# Shaping a nanobody against a nematode glutathione transferase

The target was a glutathione transferase from Tylenchina: MPTSYKLTYFDVRALGETARLLFHYAGVQFEDNRITHEQWAALKPTMPFGQVPVLQVDGHTIPQSFAIYRFLANEFGLAGKTNVEKADLDAIADSFKDFYDEAKNYIYVVCGFREGDADAMYKAHFVPAVEKFFPIYEKVLAESRNGFFVKGGISWVDFYVANSLLTLTNLKADVLDKYPHLKKLKETVHSLPQLKEYVTKRPETKA

The starting binder was a nanobody of 113 residues: DVQLQASGGGSVQAGGSLRLSCVASQNVYDLPSIGWYRQVPGSQRERVALIDIDGIKYAGSVEGRFTISRDNAKNSIYLQMNNLKPEDSAVYYCRAGDFSIYWGQGTQVTVSS

Predicted starting complex, target first:
């Protein structure tokens, strides 16, 4: 009996999309359960952490986006080939969350989650965060020489960062102008033959 | 996109009350932010009451007199405006933030001396 997968998240890329990209890349069937906010009100009390995304695997529910991504990456051979590579991938993904934390005051304002002065938040928070973190990722990509974060090949972190960079580009079109390897990663992932049908047909969203 | 329709404006004497309503196209509890702004001609829109990811925020000039609330069953928010003053006269706008900023059409509030 094939494993049953059901991903539950809103009809937006955001924290659900890396999992969707992993499924489509691997060619593995899953139920892409895109819920409305009305449906969420009824579902929230049934969720392990009261949050989405969640992944059901033969009825077992896995919460937390990074737990889901790592689970799927291990199932699909996208989690790095050695224990050192797995650790290096975790380090990049964790560092990218630190970037989001430092950039969030700009991101939250332009997304309308918080009232604020977008130009002030851009200069005070977004620019310094990009200048602090993106050179690190750029160097890692340059040194791997295969267009991905580790020499062992494509991984879940490539999908996670590429999806994040699409969002950041939608928020600030020139964000990657100084970072050609990051720009190429975003383009390479979104042009993968395995993803072509899905990426072409999916809803276009800012995040 | 979030669609917003504001209503409930009108004319009232100073000291009176009005209740504004805003119907959203989706559940108002799931919007990262939703609330009320107001504008007099020639001025920028100012926040009156906003529910966002940090909680409920009121302009100092309305605190204690205005109350924002949500109604999940009707996908609506309300602004209960008590002890109205002539300086509360403005066009009131419903505003939502959900990856973009969305505005409803304004509803006029006029408070007479």
């Amino acid at each position: 009996m094939p494993t049953s997968y059901k991903l539950t998240y809103f009809d937006v890329r955001a924290l659900g999309e890396t999992a969707r990209l992993l499924f489509h890349y691997a060619g593995v069937q899953f139920e892409d359960n895109r819920i409305t906010h009305e449906q969420w009100a009824a579902l929230k009390p049934t969720m392990p952490f009261g949050q989405v995304p969640v992944l059901q695997v033969d009825g077992h529910t896995i919460p937390q986006s990074f737990a889901i991504y790592r689970f799927l990456a291990n199932e699909f051979g996208l989690a790095g080939k050695t224990n050192v590579e797995k650790a290096d991938l975790d380090a990049i993904a964790d560092s990218f969350k630190d970037f989001y934390d430092e950039a969030k005051n700009y991101i939250y304002v332009v997304c309308g989650f918080r009232e604020g002065d977008a130009d002030a938040m851009y200069k005070a928070h977004f620019v310094p965060a990009v200048e602090k973190f993106f050179p690190i990722y750029e160097k890692v990509l340059a040194e791997s020489r295969n267009g991905f974060f580790v020499k062992g090949g494509i991984s879940w972190v490539d999908f996670y960062v590429a999806n994040s960079l699409l969002t950041l580009t939608n928020l600030k079109a020139d964000v990657l102008d100084k970072y050609p390897h990051l720009k190429k990663l975003k383009e390479t992932v979104h042009s993968l033959p395995q993803l072509k049908e899905y990426v072409t047909k999916r809803p276009e969203t800012k995040a | 996109d979030v669609q917003l329709q504001a209503s409930g404006g009108g004319s009232v004497q100073a000291g009176g009350s009005l209740r504004l309503s805003c119907v959203a196209s989706q559940n108002v509890y799931d919007l990262p932010s939703i609330g009320w702004y107001r504008q007099v001609p020639g001025s920028q829109r100012e926040r009156v009451a906003l529910i966002d990811i940090d909680g409920i925020k009121y302009a100092g000039s309305v605190e204690g007199r205005f109350t924002i609330s949500r109604d999940n069953a009707k996908n609506s928010i309300y602004l209960q405006m008590n002890n109205l003053k002539p300086e509360d006269s403005a066009v009131y706008y419903c505003r939502a933030g959900d990856f973009s900023i969305y505005w409803g059409q304004g509803t006029q509030v006029t408070v007479s001396s």

Every structure and binding outcome here was predicted by a model, and none was measured in the lab. Residues are numbered sequentially along each chain, without an antibody numbering scheme.

The site centered on a target helix carrying Y108 to C111 and the loop that followed it, G112 to E115. Nearby lay the target's H37, on another helix, and its C-terminal residues K206 and A207.

The starting nanobody used all three CDR loops. Its P32, I53 and F99 gathered around target F113, while its S33, R95, F99 and S100 hydrogen-bonded to the target backbone at C111 or G112. Salt bridges joined binder D54 to target R114 and binder R47 to target E115. A script chose the substitutions, making each design from the running best.

## Design 1: S100T

When S100T was assessed, the variant was predicted to bind about as strongly as the starting design, which remained the running best. This CDR3 serine made a backbone-to-backbone hydrogen bond with target C111, and threonine kept it, as might be expected for a bond that uses no side-chain atoms. Binder Y37 stopped packing against target E115, at no evident cost.

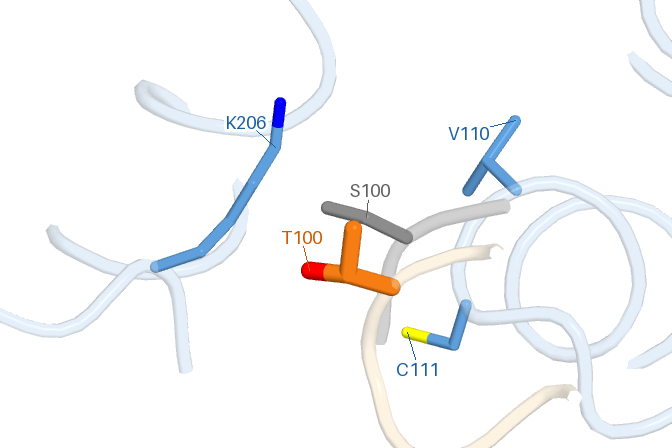
S100T beside target V110, C111 and K206, with the old side chain in gray, the new one in orange and target residues in blue. Here and below, any dashes link polar atoms that lie close in one sampled model; some don't hold up in repeat predictions, and the text doesn't count them.

## Design 2: G97I

G97I yielded a binder predicted to grip the target far less firmly than the running best. The CDR3 glycine had only grazed target C111, G112 and F113, and with isoleucine the model could not place the nanobody reliably. A branched side chain may not have fitted so close to the target, or CDR3 may have needed a backbone shape that favors glycine.

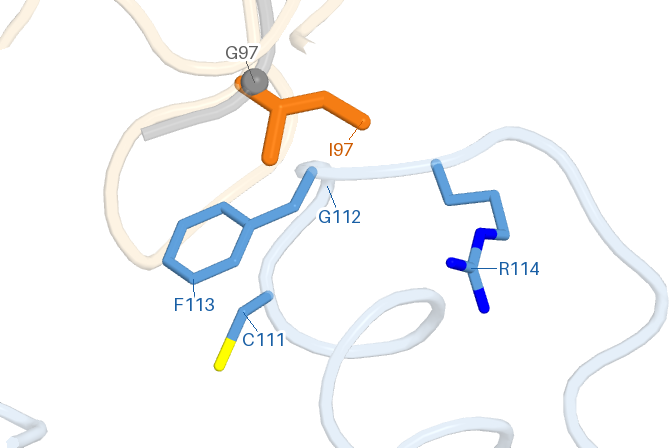
G97I laid onto the earlier design's pose, with target C111, G112, F113 and R114.

## Design 3: D30N

On a quick look at the prediction, D30N seemed neutral for binding. The CDR1 aspartate had rested against target H37. Asparagine, similar in size but uncharged, kept that contact and added a hydrogen bond to the H37 backbone. Binder D52 also bonded to the backbone of target E115, and binder F99 reached target V12. The extra contacts brought no clear benefit, and the substitution was not kept.

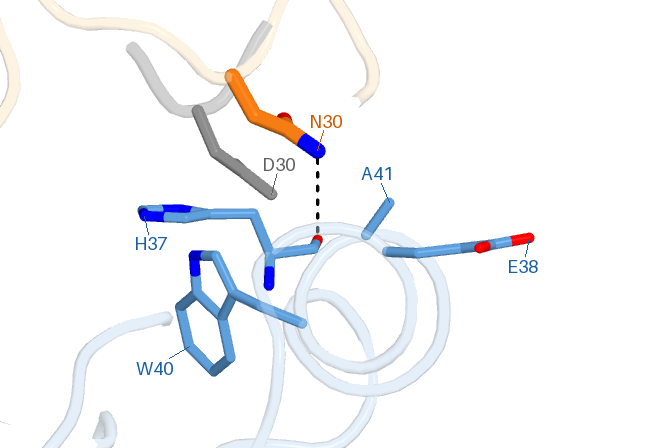
D30N with target H37, E38, W40 and A41.

## Design 4: D30Y/S100V/I101H

As I read the prediction, D30Y/S100V/I101H was a large loss for binding. D30 in CDR1 had touched target H37, while S100 and I101 in CDR3 had met target C111 and G112, respectively. The variant had no dependable pose, so its contacts were unknown. A more polar histidine may have suited the packing at G112 poorly, but any of the substitutions could have been responsible.

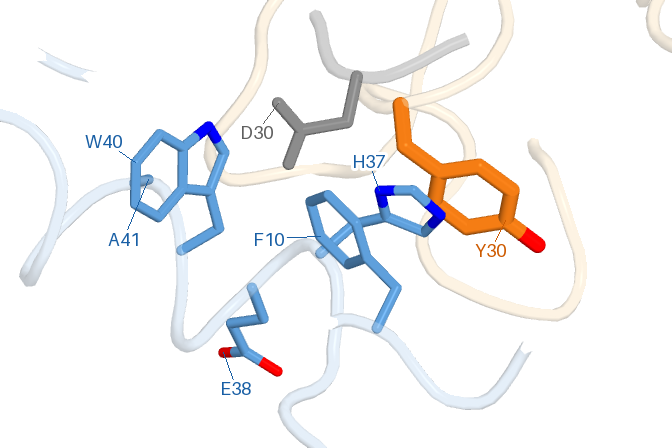
D30Y laid onto the earlier design's pose, with target F10, H37, E38, W40 and A41.

## Design 5: D30G

In the D30G variant, predicted recognition of the target was better, and it became the running best. Without a side chain, this CDR1 position only brushed target H37, but binder N27 now packed against target E38 and binder F99 against target V12. Glycine may have let the loop settle differently. Removing a negative charge near E38 was probably not the whole reason, since asparagine had done that without a gain.

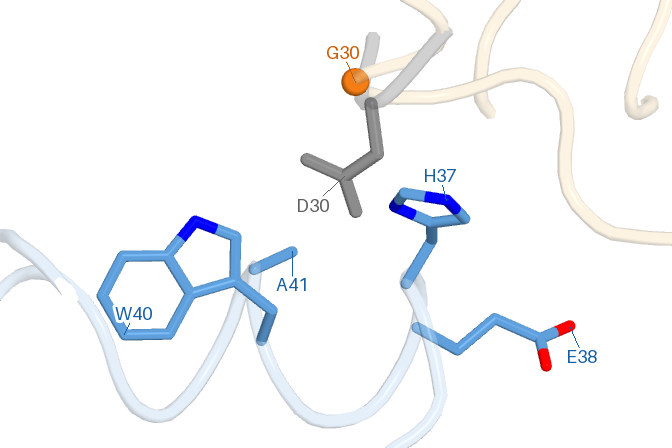
D30G with target H37, E38, W40 and A41.

## Design 6: Y29F/P32F/I53F

Y29F/P32F/I53F was tried, and binding dropped sharply, according to the model. In CDR1, Y29 had lacked a consistent target contact and P32 had leaned on target F113. I53 in CDR2 had lain against target Y108 and F113. No trustworthy pose emerged for the variant. New rings at both 32 and 53 might have crowded F113, though their effects could not be separated from each other or from Y29F.

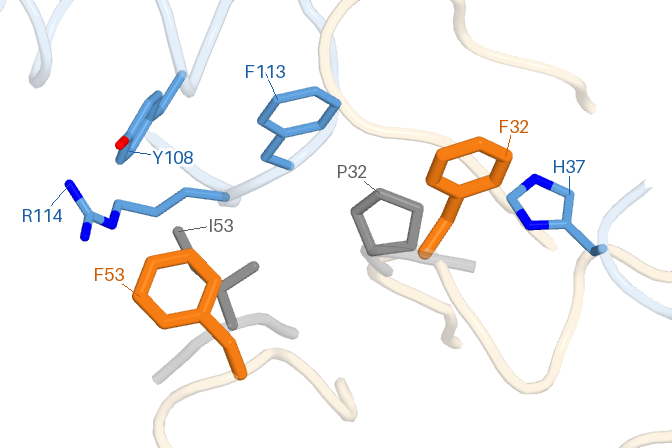
P32F and I53F laid onto the earlier design's pose, with target H37, Y108, F113 and R114.

## Design 7: S33A/D54E/S100K

On assessment, the S33A/D54E/S100K variant was predicted to bind far less strongly than the running best, and its placement was uncertain. Alanine removed the hydroxyl of S33, a CDR1 residue that had hydrogen-bonded to the backbone of target G112. Glutamate lengthened the CDR2 side chain that had paired with target R114, and lysine put a positive charge in CDR3 near target K206. Each was a plausible cause, and none was tested alone.

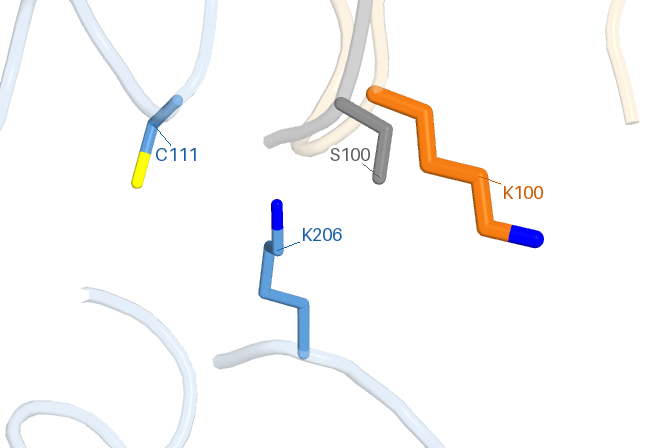
S100K with target C111 and K206.

## Design 8: P32F/F99W/I101W

P32F/F99W/I101W yielded a binder expected to grip the target far more firmly, and all three substitutions joined D30G in the running best. In CDR1, F32 covered target G112 as well as F113, which proline had already touched. In CDR3, W99 retained the phenylalanine's packing against target V12, A14, F113 and A207 and its backbone bond with C111, and now packed against C111 too. Where binder I101 had met only target G112, W101 also reached R114 and E115 and hydrogen-bonded to the backbone of V109.

The surrounding bonds shifted. Binder R95 and S100 lost their hydrogen bonds to the target backbone, while binder S33 gained one to the backbone of target F113 and S100 gained one to target K206. Binder I53 also reached target R114. Broad aromatic faces can cover the backbone left exposed at a glycine, and tryptophan can donate a hydrogen bond as well. That may explain the gain, which belonged to the substitutions as a group.

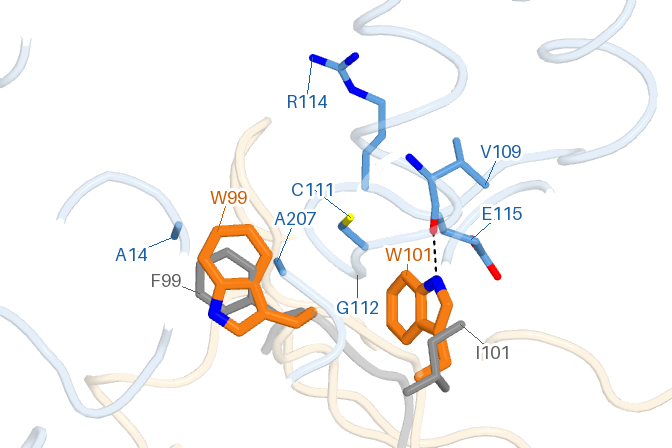
F99W and I101W with target A14, V109, C111, G112, R114, E115 and A207.

## Design 9: L50R

At a glance, L50R seemed to hurt predicted binding. Both leucine and arginine at this CDR2 position packed against target E115, but arginine formed no salt bridge despite its opposite charge. Binder S33 also lost its hydrogen bond to the backbone of target F113. With binder R47 already paired to E115, another long cation may have been more disruptive than useful.

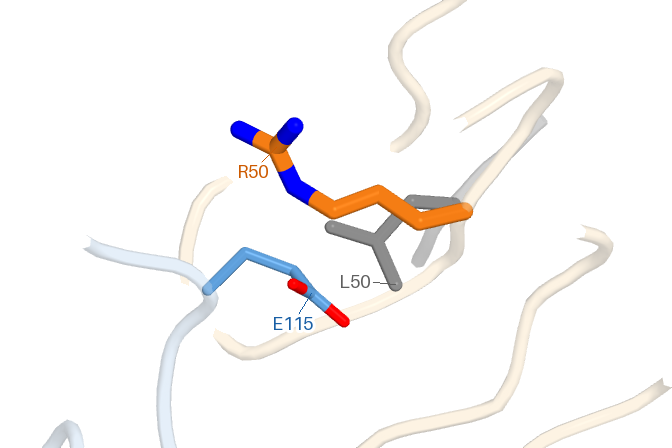
L50R with target E115.

## Design 10: I53E

The way I saw it, I53E was a heavy loss for modelled binding. The CDR2 isoleucine had nestled against target Y108, F113 and R114 and shared a backbone hydrogen bond with F113. With glutamate, the model found no convincing arrangement of the two proteins. Burying a carboxylate against aromatic rings was probably too costly, even with a positive arginine close by.

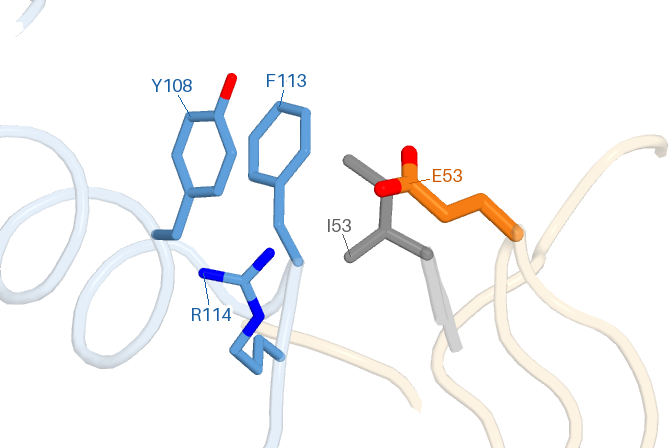
I53E laid onto the earlier design's pose, with target Y108, F113 and R114.

## Design 11: I53A

In the I53A variant, computed recognition of the target was poorer. Alanine still touched target F113 but lost the backbone bond to it, along with the packing against target Y108 and R114. The penalty was smaller than with glutamate, suggesting that this position benefited from hydrophobic bulk and tolerated a small side chain better than a negative one.

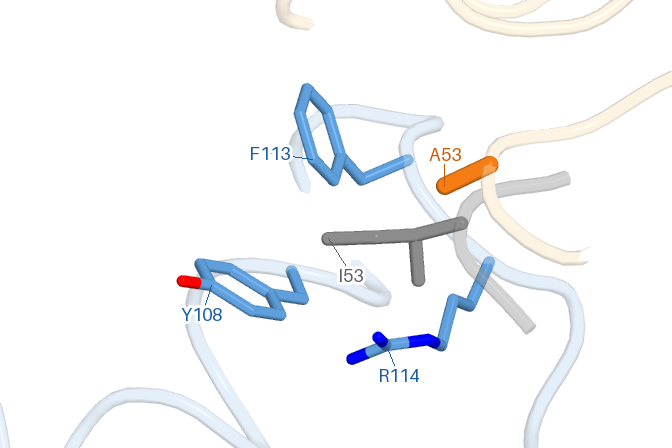
I53A with target Y108, F113 and R114.

## Design 12: D52N/W99F/W101I

With D52N/W99F/W101I, binding fell steeply in the model, and no reliable pose remained. The design neutralized D52, a CDR2 residue that had lain against target R114, and returned both CDR3 tryptophans to their starting identities. Losing their broad coverage around target C111 and G112 was a likely cause, although D52N could have contributed.

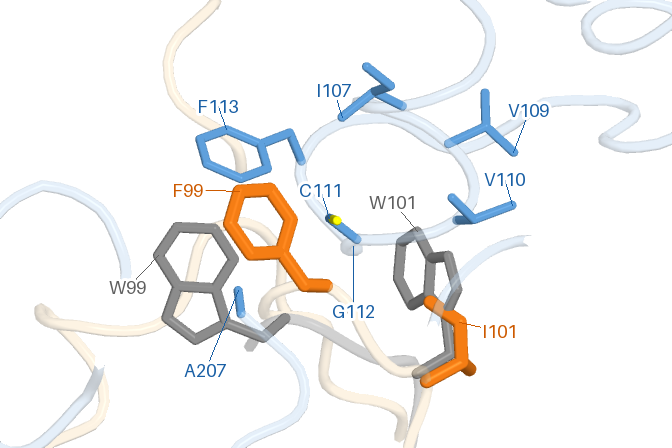
W99F and W101I laid onto the earlier design's pose, with target I107, V109 to F113, and A207.

## Design 13: W99F

Assessed alone, W99F gave a variant predicted to bind far less strongly than the running best. Phenylalanine at this CDR3 position kept the backbone bond with target C111 and the contacts with V12, A14 and A207, but no longer packed against C111 or F113. Binder S100 lost its bond to target K206, and new contacts from binder G30 and D98 to target H37 did not compensate. This reversion showed that W99 mattered in this background, probably because its larger ring spanned more of the site.

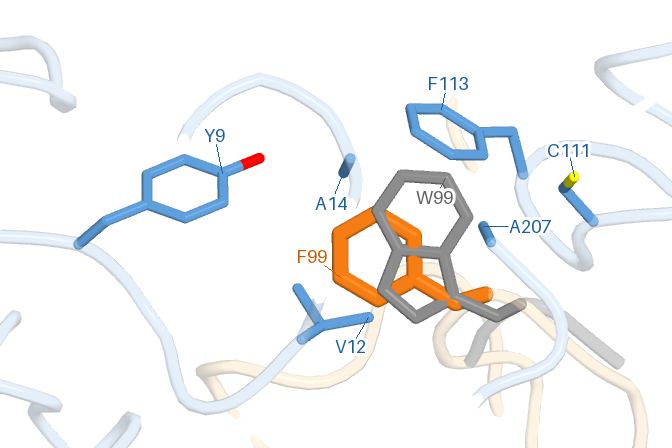
W99F with target Y9, V12, A14, C111, F113 and A207.

## Design 14: D98K

On a quick pass, D98K seemed to help predicted binding, and it was carried into the running best. The CDR3 aspartate had only skimmed target C111, and lysine made similarly faint contact with target H37, C111 and G112. Binder S100 lost its hydrogen bond to target K206. These contacts did not explain the gain, though reversing the charge may have had a longer-range effect.

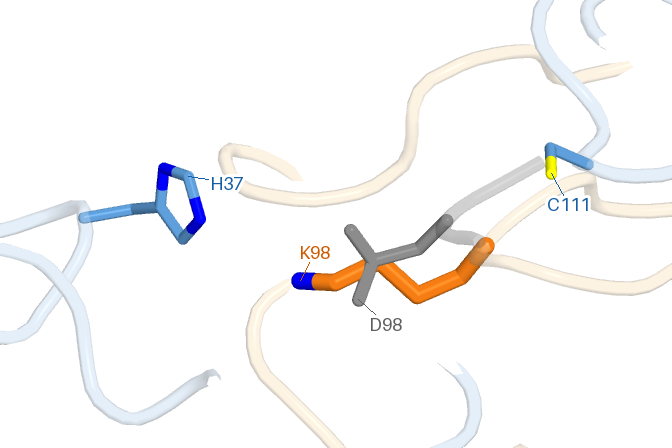
D98K with target H37 and C111.

## Design 15: F32I

To my eye, F32I was a major loss for predicted binding. Isoleucine at this CDR1 position stayed against target F113 but gave up the phenylalanine's contact with target G112. Both side chains are hydrophobic, so the difference probably lay in shape: a flat ring could extend across the glycine backbone where a shorter, branched group could not.

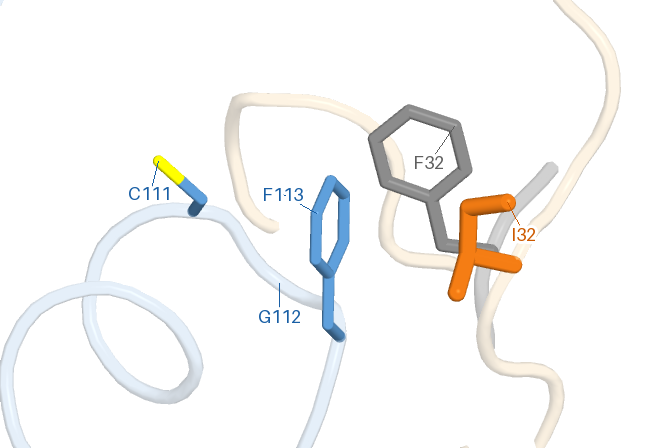
F32I with target C111, G112 and F113.

## Design 16: D52E

In the D52E variant, modelled recognition of the target was poorer. Glutamate preserved the CDR2 aspartate's packing against target R114 and its bond to the backbone of target E115. The losses appeared at other binder residues: S33 no longer bonded to target F113, L50 came away from E115, and I53 from R114. The extra methylene may have nudged these neighbors out of place.

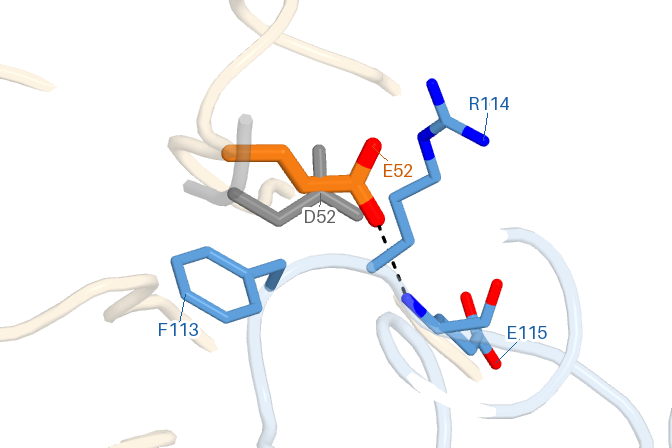
D52E with target F113, R114 and E115.

## Design 17: G30Y/R95Y/S100F

G30Y/R95Y/S100F was tried, and the model put its binding far below that of the running best. All three original residues had been at the fringe of the interface. Y30 in CDR1 now packed against target H37 and E38 and bonded to the H37 backbone. In CDR3, Y95 met target E115, F100 met target K206, and the W99 backbone gained a bond to K206. The added contacts did not account for the loss. The bulky rings may have strained the loops, but no single substitution could be blamed.

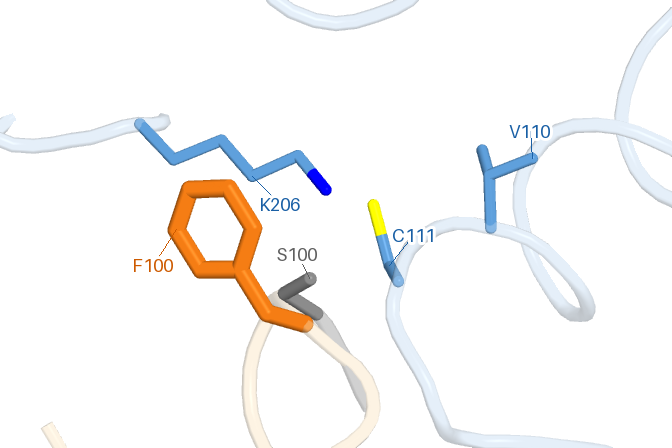
S100F with target V110, C111 and K206.

## The resulting nanobody

The overall best was design 14, which carried D30G/P32F/D98K/F99W/I101W. It had a confidently modelled interface and was predicted to bind far better than the starting nanobody.

Its sequence was: DVQLQASGGGSVQAGGSLRLSCVASQNVYGLFSIGWYRQVPGSQRERVALIDIDGIKYAGSVEGRFTISRDNAKNSIYLQMNNLKPEDSAVYYCRAGKWSWYWGQGTQVTVSS

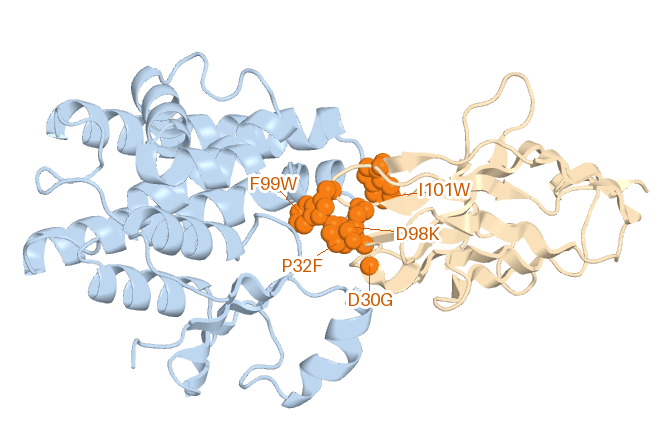
The whole final complex, with the target in pale blue, the binder in pale orange and the side chains that differ from the start as orange spheres.

## What this target wants from a binder

The predictions favored broad aromatic coverage of the target stretch from C111 to E115. The clearest evidence was for tryptophan at binder position 99 and phenylalanine at 32, since a single substitution at either was very costly. Binder W101 lay along the same stretch and bonded to the backbone of target V109, although its share was never isolated. At binder position 53, the hydrophobic isoleucine suited target Y108 and F113 better than alanine or glutamate.

Around that core, the best design kept a polar rim. Binder S33 bonded to the target loop's backbone, binder D52 and D54 sat by target R114, and framework residues Y37 and R47 engaged target E115. The predictions also preferred glycine at binder positions 30 and 97 and lysine at 98, despite their slight contact with the target.

The changes to avoid in the binder, by these predictions, were smaller side chains at 32, 53 or 99, a negative charge at 53, branched bulk at 97, arginine at 50 and a longer acid at 52. Extra contacts at the edge of the site were no guarantee of better predicted binding, which appeared to depend more on a close fit around target G112 and F113.